# Editing a minibinder against TsaE

The target was the bacterial tRNA threonylcarbamoyladenosine biosynthesis protein TsaE.

Target sequence: MNCIEVKGLEKTQEIALKLGQSLRRGDIICLTGDLGAGKTTFTKALAMGLGVTDTVTSPTFTIIQEYEGRLPLYHFDVYRIDDPQAMEDIGFDEYLFGDGVCVIEWANIIKELIPNNSLWIEILVNGEEERRIYFNYSVGYEKIIEELLKI

Starting binder: NIEEAEKIFKELLKEAYTANDKGDFKYLEKEVEKLMKQLAKSGSPEAKKLIKRLERFHESLRRMIER

Co-folded model of the target and the binder:
């Protein structure tokens, strides 16, 4: 089981930064965890690792926001999705099988729309400043995760 | 026609969700190439737009084959 226990915001940010530095075209990152667990903090640090210089915020109402780093970053927040047609309307599957990196907050809400070749990251609250971060994937993230576990 | 080509594209994207090995990705790559060739015969603006979308998908499939 691929798991990292972290204390404090800085360690979470360090892990996310390293992940962002390692991502490749077509990578799909699915973030889950309760409200306040740190998904947006993780995403901001990941975006920094991709070289994004714009201010990154969760697109809770617009569903998607696009950024440019060393690769395109397609940042989704699906918290408010209650109709799968909304994902089809924005061409979600074309982003998934496109030329950039997808980062999807609340990905569990649309789990049936996520392909097998994705990386799932679950952030669990384990105390006031403590988190446990789980990494799950079927294929294609072995090397990236090995490097993250060394941090 | 364009409407039929859009349906085929959506079906190929659905198949990509469950693709697991190089054989799966190679099959999809060939189907995308067939569709692009058919659309190229049209020359319409709609066909050209759809071809560009298919090209991005094609590149994604090639990356998966090479992984």
């Amino acid at each position: 089981m691929n798991c990292i226990e972290v204390k404090g915001l800085e360690k979470t940010q360090e892990i996310a930064l390293k992940l962002g530095q390692s991502l490749r075209r077509g990578d799909i990152i699915c973030l889950t965890g309760d409200l306040g667990a740190g998904k947006t903090t993780f995403t901001k640090a990941l975006a920094m690792g991709l070289g994004v210089t714009d201010t990154v915020t969760s697109p809770t109402f617009t569903i998607i926001q696009e950024y440019e780093g060393r690769l395109p970053l397609y940042h989704f927040d699906v918290y408010r999705i209650d109709d799968p047609q909304a994902m089809e309307d924005i061409g979600f599957d074309e982003y998934l099988f496109g030329d950039g990196v997808c980062v999807i907050e609340w990905a569990n809400i649309i789990k049936e729309l996520i392909p097998n070749n994705s990386l799932w990251i679950e952030i669990l609250v384990n105390g006031e400043e403590e988190r446990r971060i789980y990494f799950n994937y079927s294929v294609g993230y072995e090397k990236i995760i090995e490097e993250l576990l060394k941090i | 026609n364009i409407e039929e080509a859009e349906k085929i594209f959506k079906e190929l994207l659905k198949e990509a969700y469950t693709a697991n090995d190089k054989g799966d990705f190679k099959y999809l790559e060939k189907e995308v190439e067939k569709l692009m060739k058919q659309l190229a015969k049209s020359g319409s603006p709609e066909a050209k737009k759809l071809i560009k979308r298919l090209e991005r998908f094609h590149e994604s499939l090639r990356r998966m084959i090479e992984r």

All structures and effects on binding below were computed predictions, not measurements.

## Trial 1: E55K

Binder Glu55, on helix 3, had no steady target contact. Predicted binding after E55K was about the same, and the edit was dropped. Lys55 found no partner either, which probably explains why the charge reversal was tolerated, although binder Asn20 lost its hydrogen bond to target Asn116.

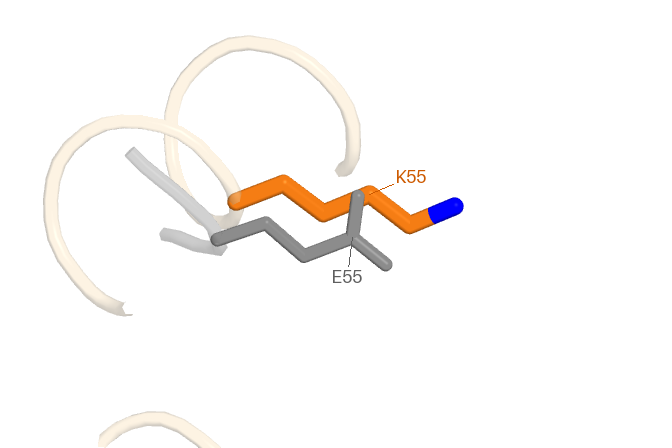
E55K, with the old side chain gray and the new one orange; target residues, blue in close-ups, are too distant to appear. In every panel, a dashed line is a polar contact in that particular model; the text follows the consensus of the predictions, so the two can differ.

## Trial 2: L13Y + R56V + M64Y

Binder Leu13, on helix 1, packed against target Asp93 and Phe97. On helix 3, Arg56 grazed target Phe97 and Asp99, and Met64 lay against target Asn117. The variant's predicted affinity declined, and it was discarded. It had no reliable pose, so crowding by the tyrosines was only a guess.

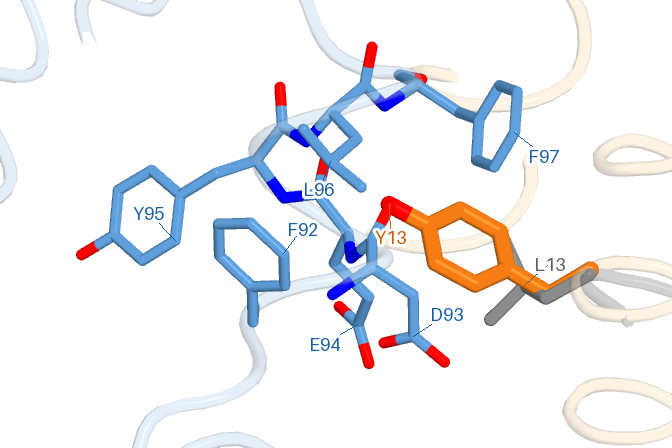
L13Y laid onto the earlier pose, near target Asp93, Glu94 and Phe97.

## Trial 3: R53M + F57I + R67G

Binder Arg53 and the terminal Arg67 formed salt bridges with target Glu94 and Asp27 respectively, while Phe57 packed against target Phe97. Prediction placed the variant below the best design so far. No convincing complex emerged, plausibly because charge pairing and aromatic packing were removed together.

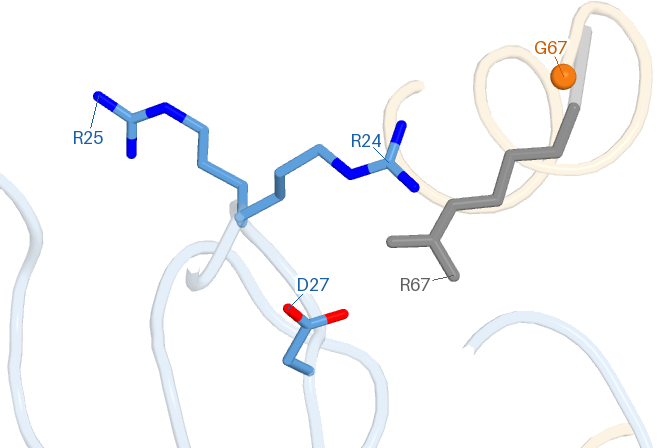
R67G laid onto the earlier pose, near target Arg24, Arg25 and Asp27.

## Trial 4: L13F + Y17N + R53E

Alongside binder Leu13 and Arg53, this trial changed Tyr17, which packed against target Asp93, Leu96, Phe97 and Leu113 through Pro115, and hydrogen-bonded to the backbone of Leu113 and Asn116. Predicted binding was about the same, and the edits were not kept.

The binder had shifted, however. Phe13 met target Leu35, Thr60, Phe61 and Tyr79, Asn17 brushed Leu35 and Gly36, and Glu53 paired with Arg80. The tie therefore said little about tolerance at the original site.

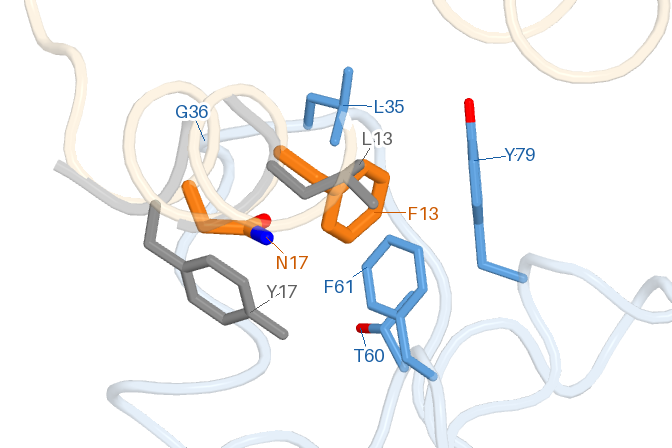
Y17N and L13F near target Leu35, Gly36, Thr60, Phe61 and Tyr79, with the old binder laid onto the new pose.

## Trial 5: L13A + A16V + R67K

Binder Leu13 and Ala16 both rested on target Phe97, and Arg67 paired with target Asp27. Computed affinity declined, so the starting design stayed. The pose was uncertain; shrinking one side chain while enlarging its neighbor may have spoiled the fit around Phe97.

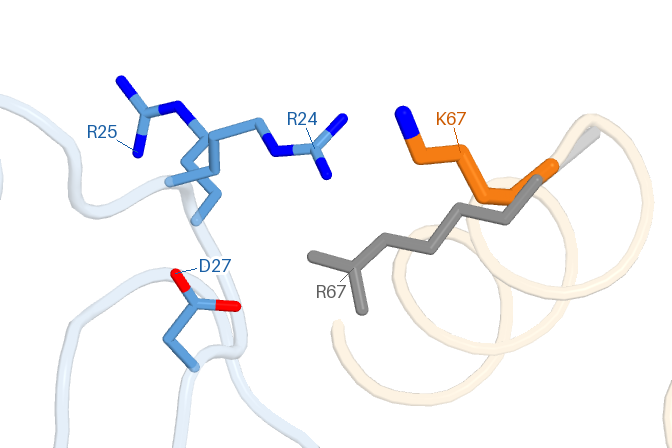
R67K laid onto the earlier pose, beside target Arg24, Arg25 and Asp27.

## Trial 6: A5G

Binder Ala5, early in helix 1, made no lasting contact. A5G was predicted level with the best design so far and was left behind. Gly5 touched nothing on the target either, and any cost to helix stability went unseen.

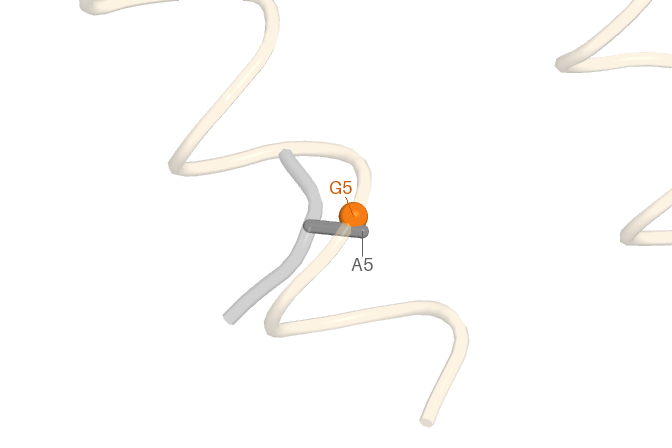
A5G, with no target residue close enough to draw.

## Trial 7: F9Y + L13Y + R67Q

Binder Phe9 packed against target Glu94, Leu13 against Asp93 and Phe97, and Arg67 paired with Asp27. Predicted binding was weaker, and the edits were rejected. Without a trustworthy pose, the added hydroxyls, extra bulk and lost charge all remained suspects.

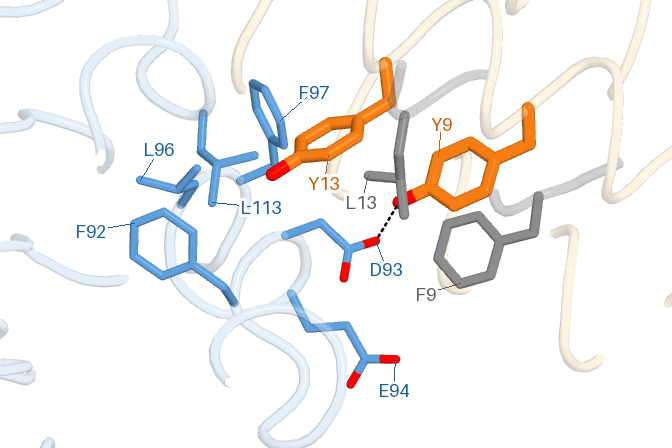
L13Y and F9Y near target Asp93, Glu94 and Phe97.

## Trial 8: L13F + Y17H + R67T

Binder Leu13 and Tyr17 shared target Asp93 and Phe97, while Arg67 bridged to Asp27. Modelled affinity declined, and nothing was kept. No dependable pose resulted. Every variant replacing Arg67 had now fared worse, though always with other edits alongside.

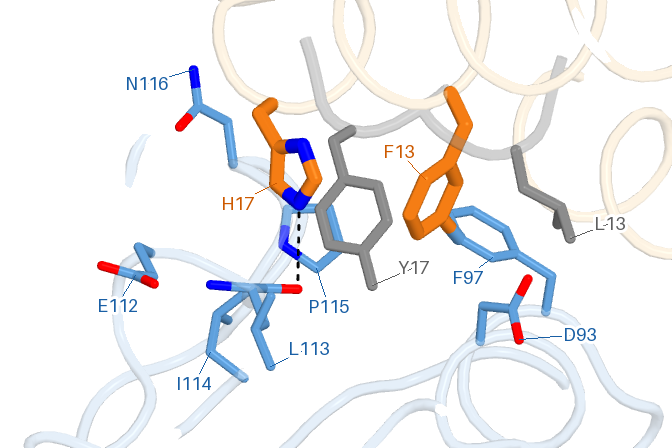
Y17H and L13F near target Asp93, Phe97 and Leu113.

## Trial 9: Y17R + K37A + E66A

Binder Tyr17 lay across target Asp93, Phe97 and the stretch around Leu113; Lys37 and Glu66 had no steady partners. Prediction placed this variant far above the best design so far, and all three edits were carried forward.

Arg17 gave up much of the tyrosine's packing but stayed against target Asp93 and Leu113, forming a salt bridge with Asp93. Binder Lys14 newly paired with target Glu88, Leu13 reached Glu94, and Arg56 settled against Asp99. The alanines made no contacts, so positive charge facing this acidic helix was the likeliest explanation, though Y17R was never tested alone.

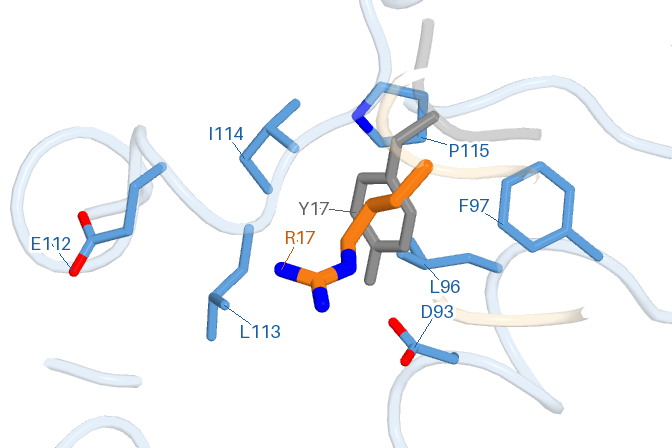
Y17R near target Asp93, Phe97, Glu112 and Leu113.

## Trial 10: F9T + R53S + R63L

Binder Phe9 and Arg53 both engaged target Glu94. Arg63 packed against target Arg25, despite their like charges, and hydrogen-bonded to the backbone of Arg25 and Gly98. Predicted binding was much weaker, and the variant was dropped. Its placement was unresolved, but these shorter, uncharged side chains presumably could not replace the lost interactions.

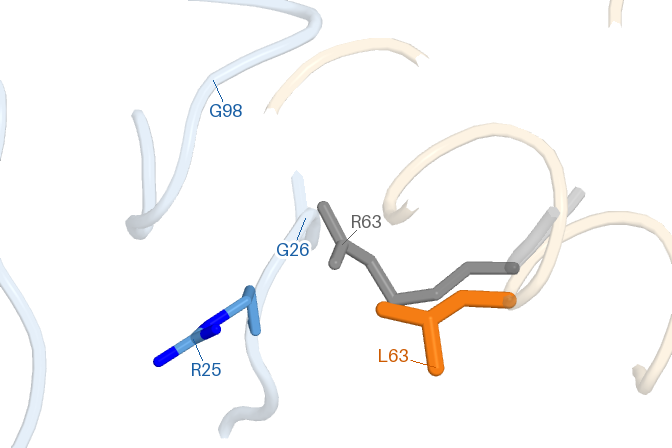
R63L near target Arg25, Gly26 and Gly98.

## Trial 11: F25Y

Binder Phe25, on helix 2, had no stable target contact. Predicted affinity for F25Y held about steady, so it was not adopted. Tyr25 only skimmed target Asn117, apparently too lightly to matter.

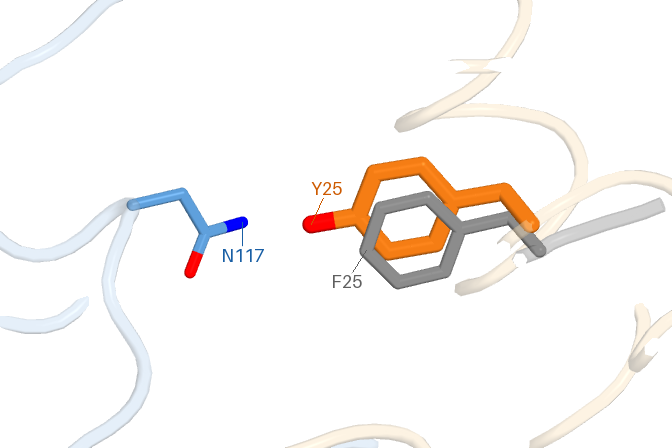
F25Y near target Asn117.

## Trial 12: L13Q + A16G + M64L

Binder Leu13, Ala16 and Met64 all touched target Phe97, with Leu13 also on Asp93 and Glu94, and Met64 on Asn117. The variant was predicted far below the best design so far and was discarded.

Gln13 retained only Asp93, Gly16 hardly reached Phe97, and Leu64 kept only Asn117. Binder Lys14 also lost target Glu88. New backbone hydrogen bonds to target Asn116 seemed poor compensation for uncovering Phe97.

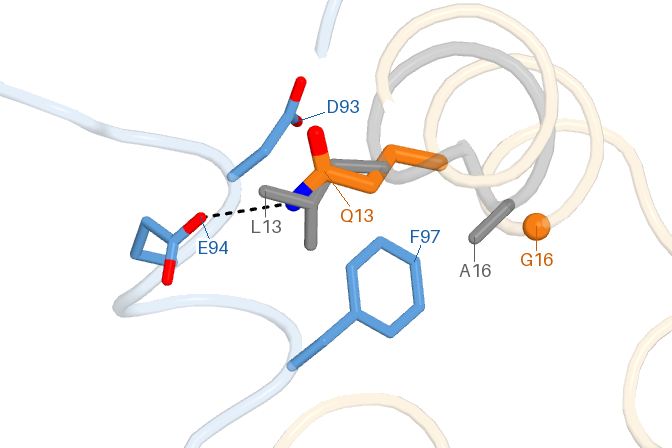
L13Q and A16G near target Asp93, Glu94 and Phe97.

## Trial 13: K30R

Binder Lys30, on helix 2, had no regular target partner. Predicted binding after K30R was essentially unchanged, and lysine stayed. Arg30 kept the charge and likewise made no contact.

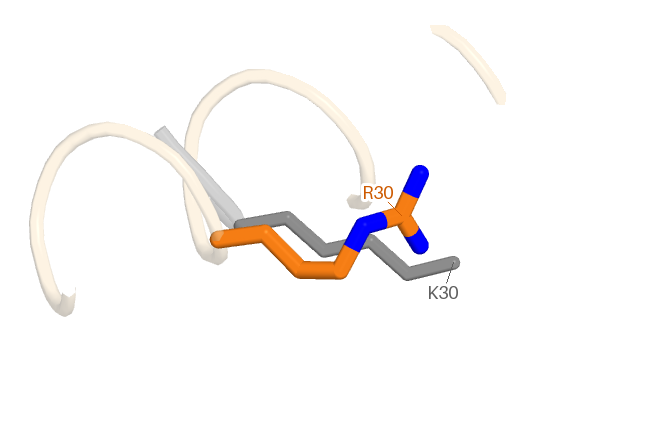
K30R, with no target residue within drawing range.

## Trial 14: L13Y + R17I + R63H

Binder Leu13 packed against target Asp93, Glu94 and Phe97, Arg17 paired with Asp93, and Arg63 bonded to the backbone of Arg25 and Gly98. Computed affinity declined sharply, and the edits were rejected.

Tyr13 kept leucine's partners, and Ile17 packed against target Phe97, Leu113 and Pro115. However, the Asp93 salt bridge vanished, His63 lacked arginine's hydrogen bonds, and binder Lys10 took over target Glu88 from Lys14. Hydrophobic packing apparently could not substitute for the arginines' polar contacts.

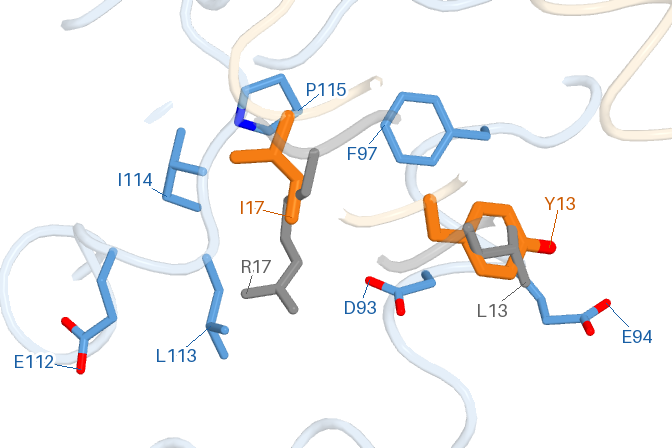
R17I and L13Y near target Asp93, Phe97, Leu113 and Pro115.

## Trial 15: R56T

Binder Arg56 lay against target Asp99 without a salt bridge. Prediction placed R56T above the best design so far, and it was kept. Thr56 packed against target Gly98 as well as Asp99, and binder Arg17 gained a hydrogen bond to the backbone of target Glu112. The compact side chain probably fitted this loop more closely.

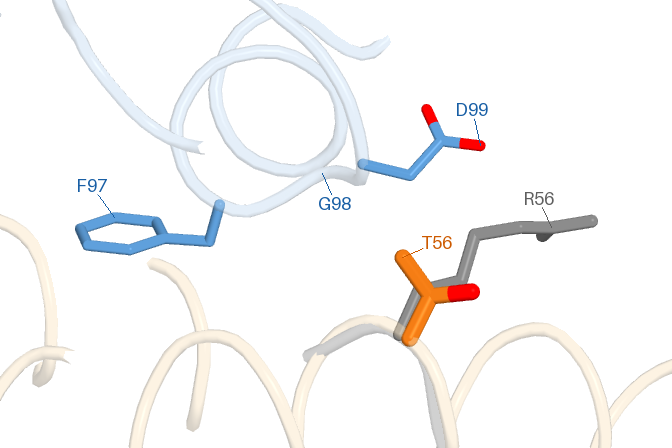
R56T beside target Phe97, Gly98 and Asp99.

## Trial 16: A16L + R53E + R67N

Binder Ala16 sat on target Phe97, while Arg53 and Arg67 paired with Glu94 and Asp27. Predicted binding was much weaker, and none was retained. No credible pose remained. Glu53 would be expected to repel Glu94, consistent with the different pose in trial 4, and Leu16 may have crowded Phe97.

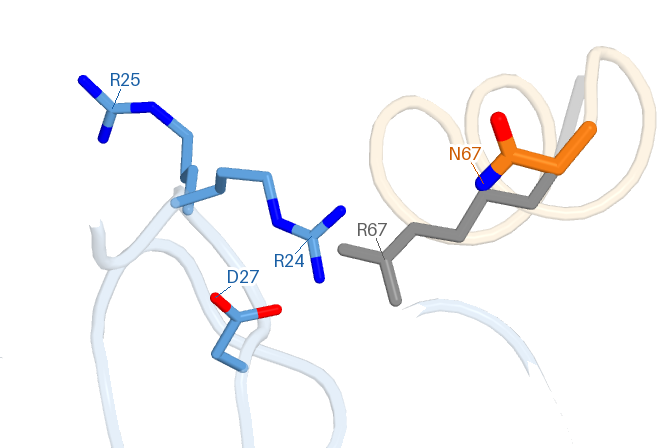
R67N laid onto the earlier pose, near target Arg24, Arg25 and Asp27.

## Trial 17: F25Y + E55K + M64L

Binder Phe25 and Glu55 lacked steady contacts, and Met64 now only grazed target Asn117. Predicted affinity improved, and all three edits were kept.

Leu64 packed against target Phe97 and Asn117, Tyr25 brushed Asn117, and Lys55 stayed free. Binder Ala19 gained a backbone hydrogen bond to target Asn116. The other edits had been neutral alone, which pointed to M64L without proving it. In trial 12, Leu64 had missed Phe97, so its value probably depended on the surrounding residues.

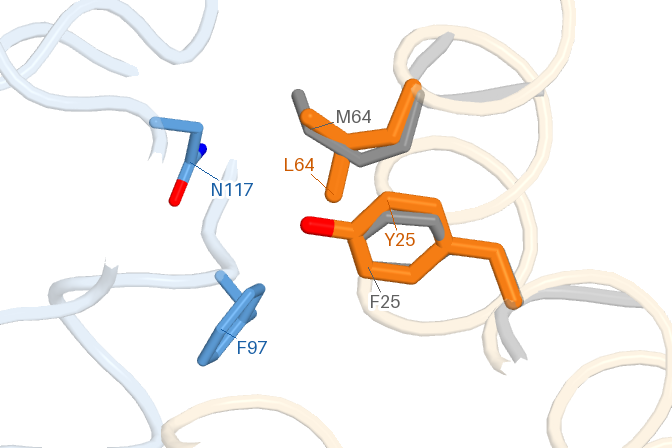
M64L and F25Y near target Phe97 and Asn117.

## Trial 18: L13K + A19L + R63D

Binder Leu13 lay against target Asp93, Glu94 and Phe97, Ala19 bonded to Asn116, and Arg63 to the backbone of Arg25 and Gly98. The variant was predicted far below the best design so far and was dropped.

Lys13 formed salt bridges with target Asp93 and Glu94, and Asp63 with Arg25. Yet the hydrogen bonds from binder positions 19 and 63 disappeared, as did Arg17's bond to target Glu112 and the packing of Phe9 on Glu94 and Leu64 on Phe97. Those losses presumably outweighed the new charge pairs.

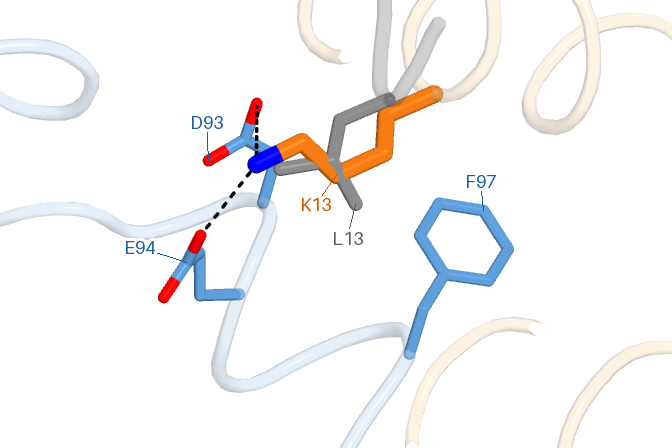
L13K near target Asp93, Glu94 and Phe97.

## What the target wants from a binder

The best design overall came from trial 17. It carried Y17R + F25Y + K37A + E55K + R56T + M64L + E66A and was predicted to bind far better than the start, with a confidently modelled interface.

Final binder: NIEEAEKIFKELLKEARTANDKGDYKYLEKEVEKLMAQLAKSGSPEAKKLIKRLKTFHESLRRLIAR

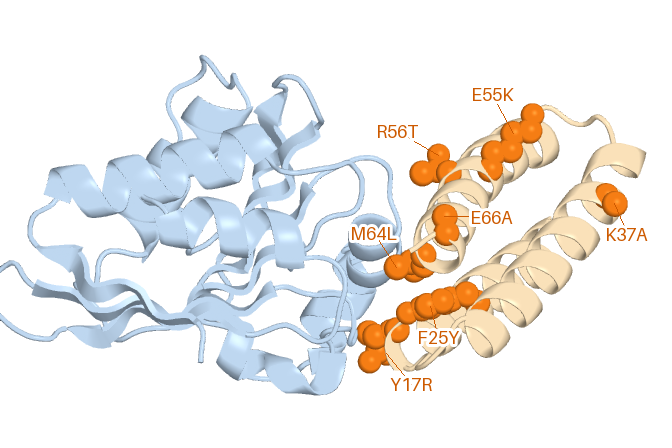
The final complex, with the target pale blue, the binder pale orange and the changed side chains as orange spheres.

The predictions favored enclosing target Phe97 with binder Leu13, Ala16, Phe57, Ser60 and Leu64, with Phe9 resting on neighboring Glu94. Around that core they favored positive side chains: binder Lys14 for target Glu88, Arg17 for Asp93, Arg53 for Glu94 and Arg67 for Asp27. The target's loops suited compact Thr56 against Gly98 and Asp99, Arg63 bonded to the backbone, and Ala19 and Asn20 bonded to Asn116.

They argued against replacing binder Leu13, resizing Ala16, or removing the arginines at 17, 53, 63 and 67, although this evidence came from combined edits. Single edits outside the interface changed little, and added salt bridges did not rescue a design that lost packing and backbone hydrogen bonds.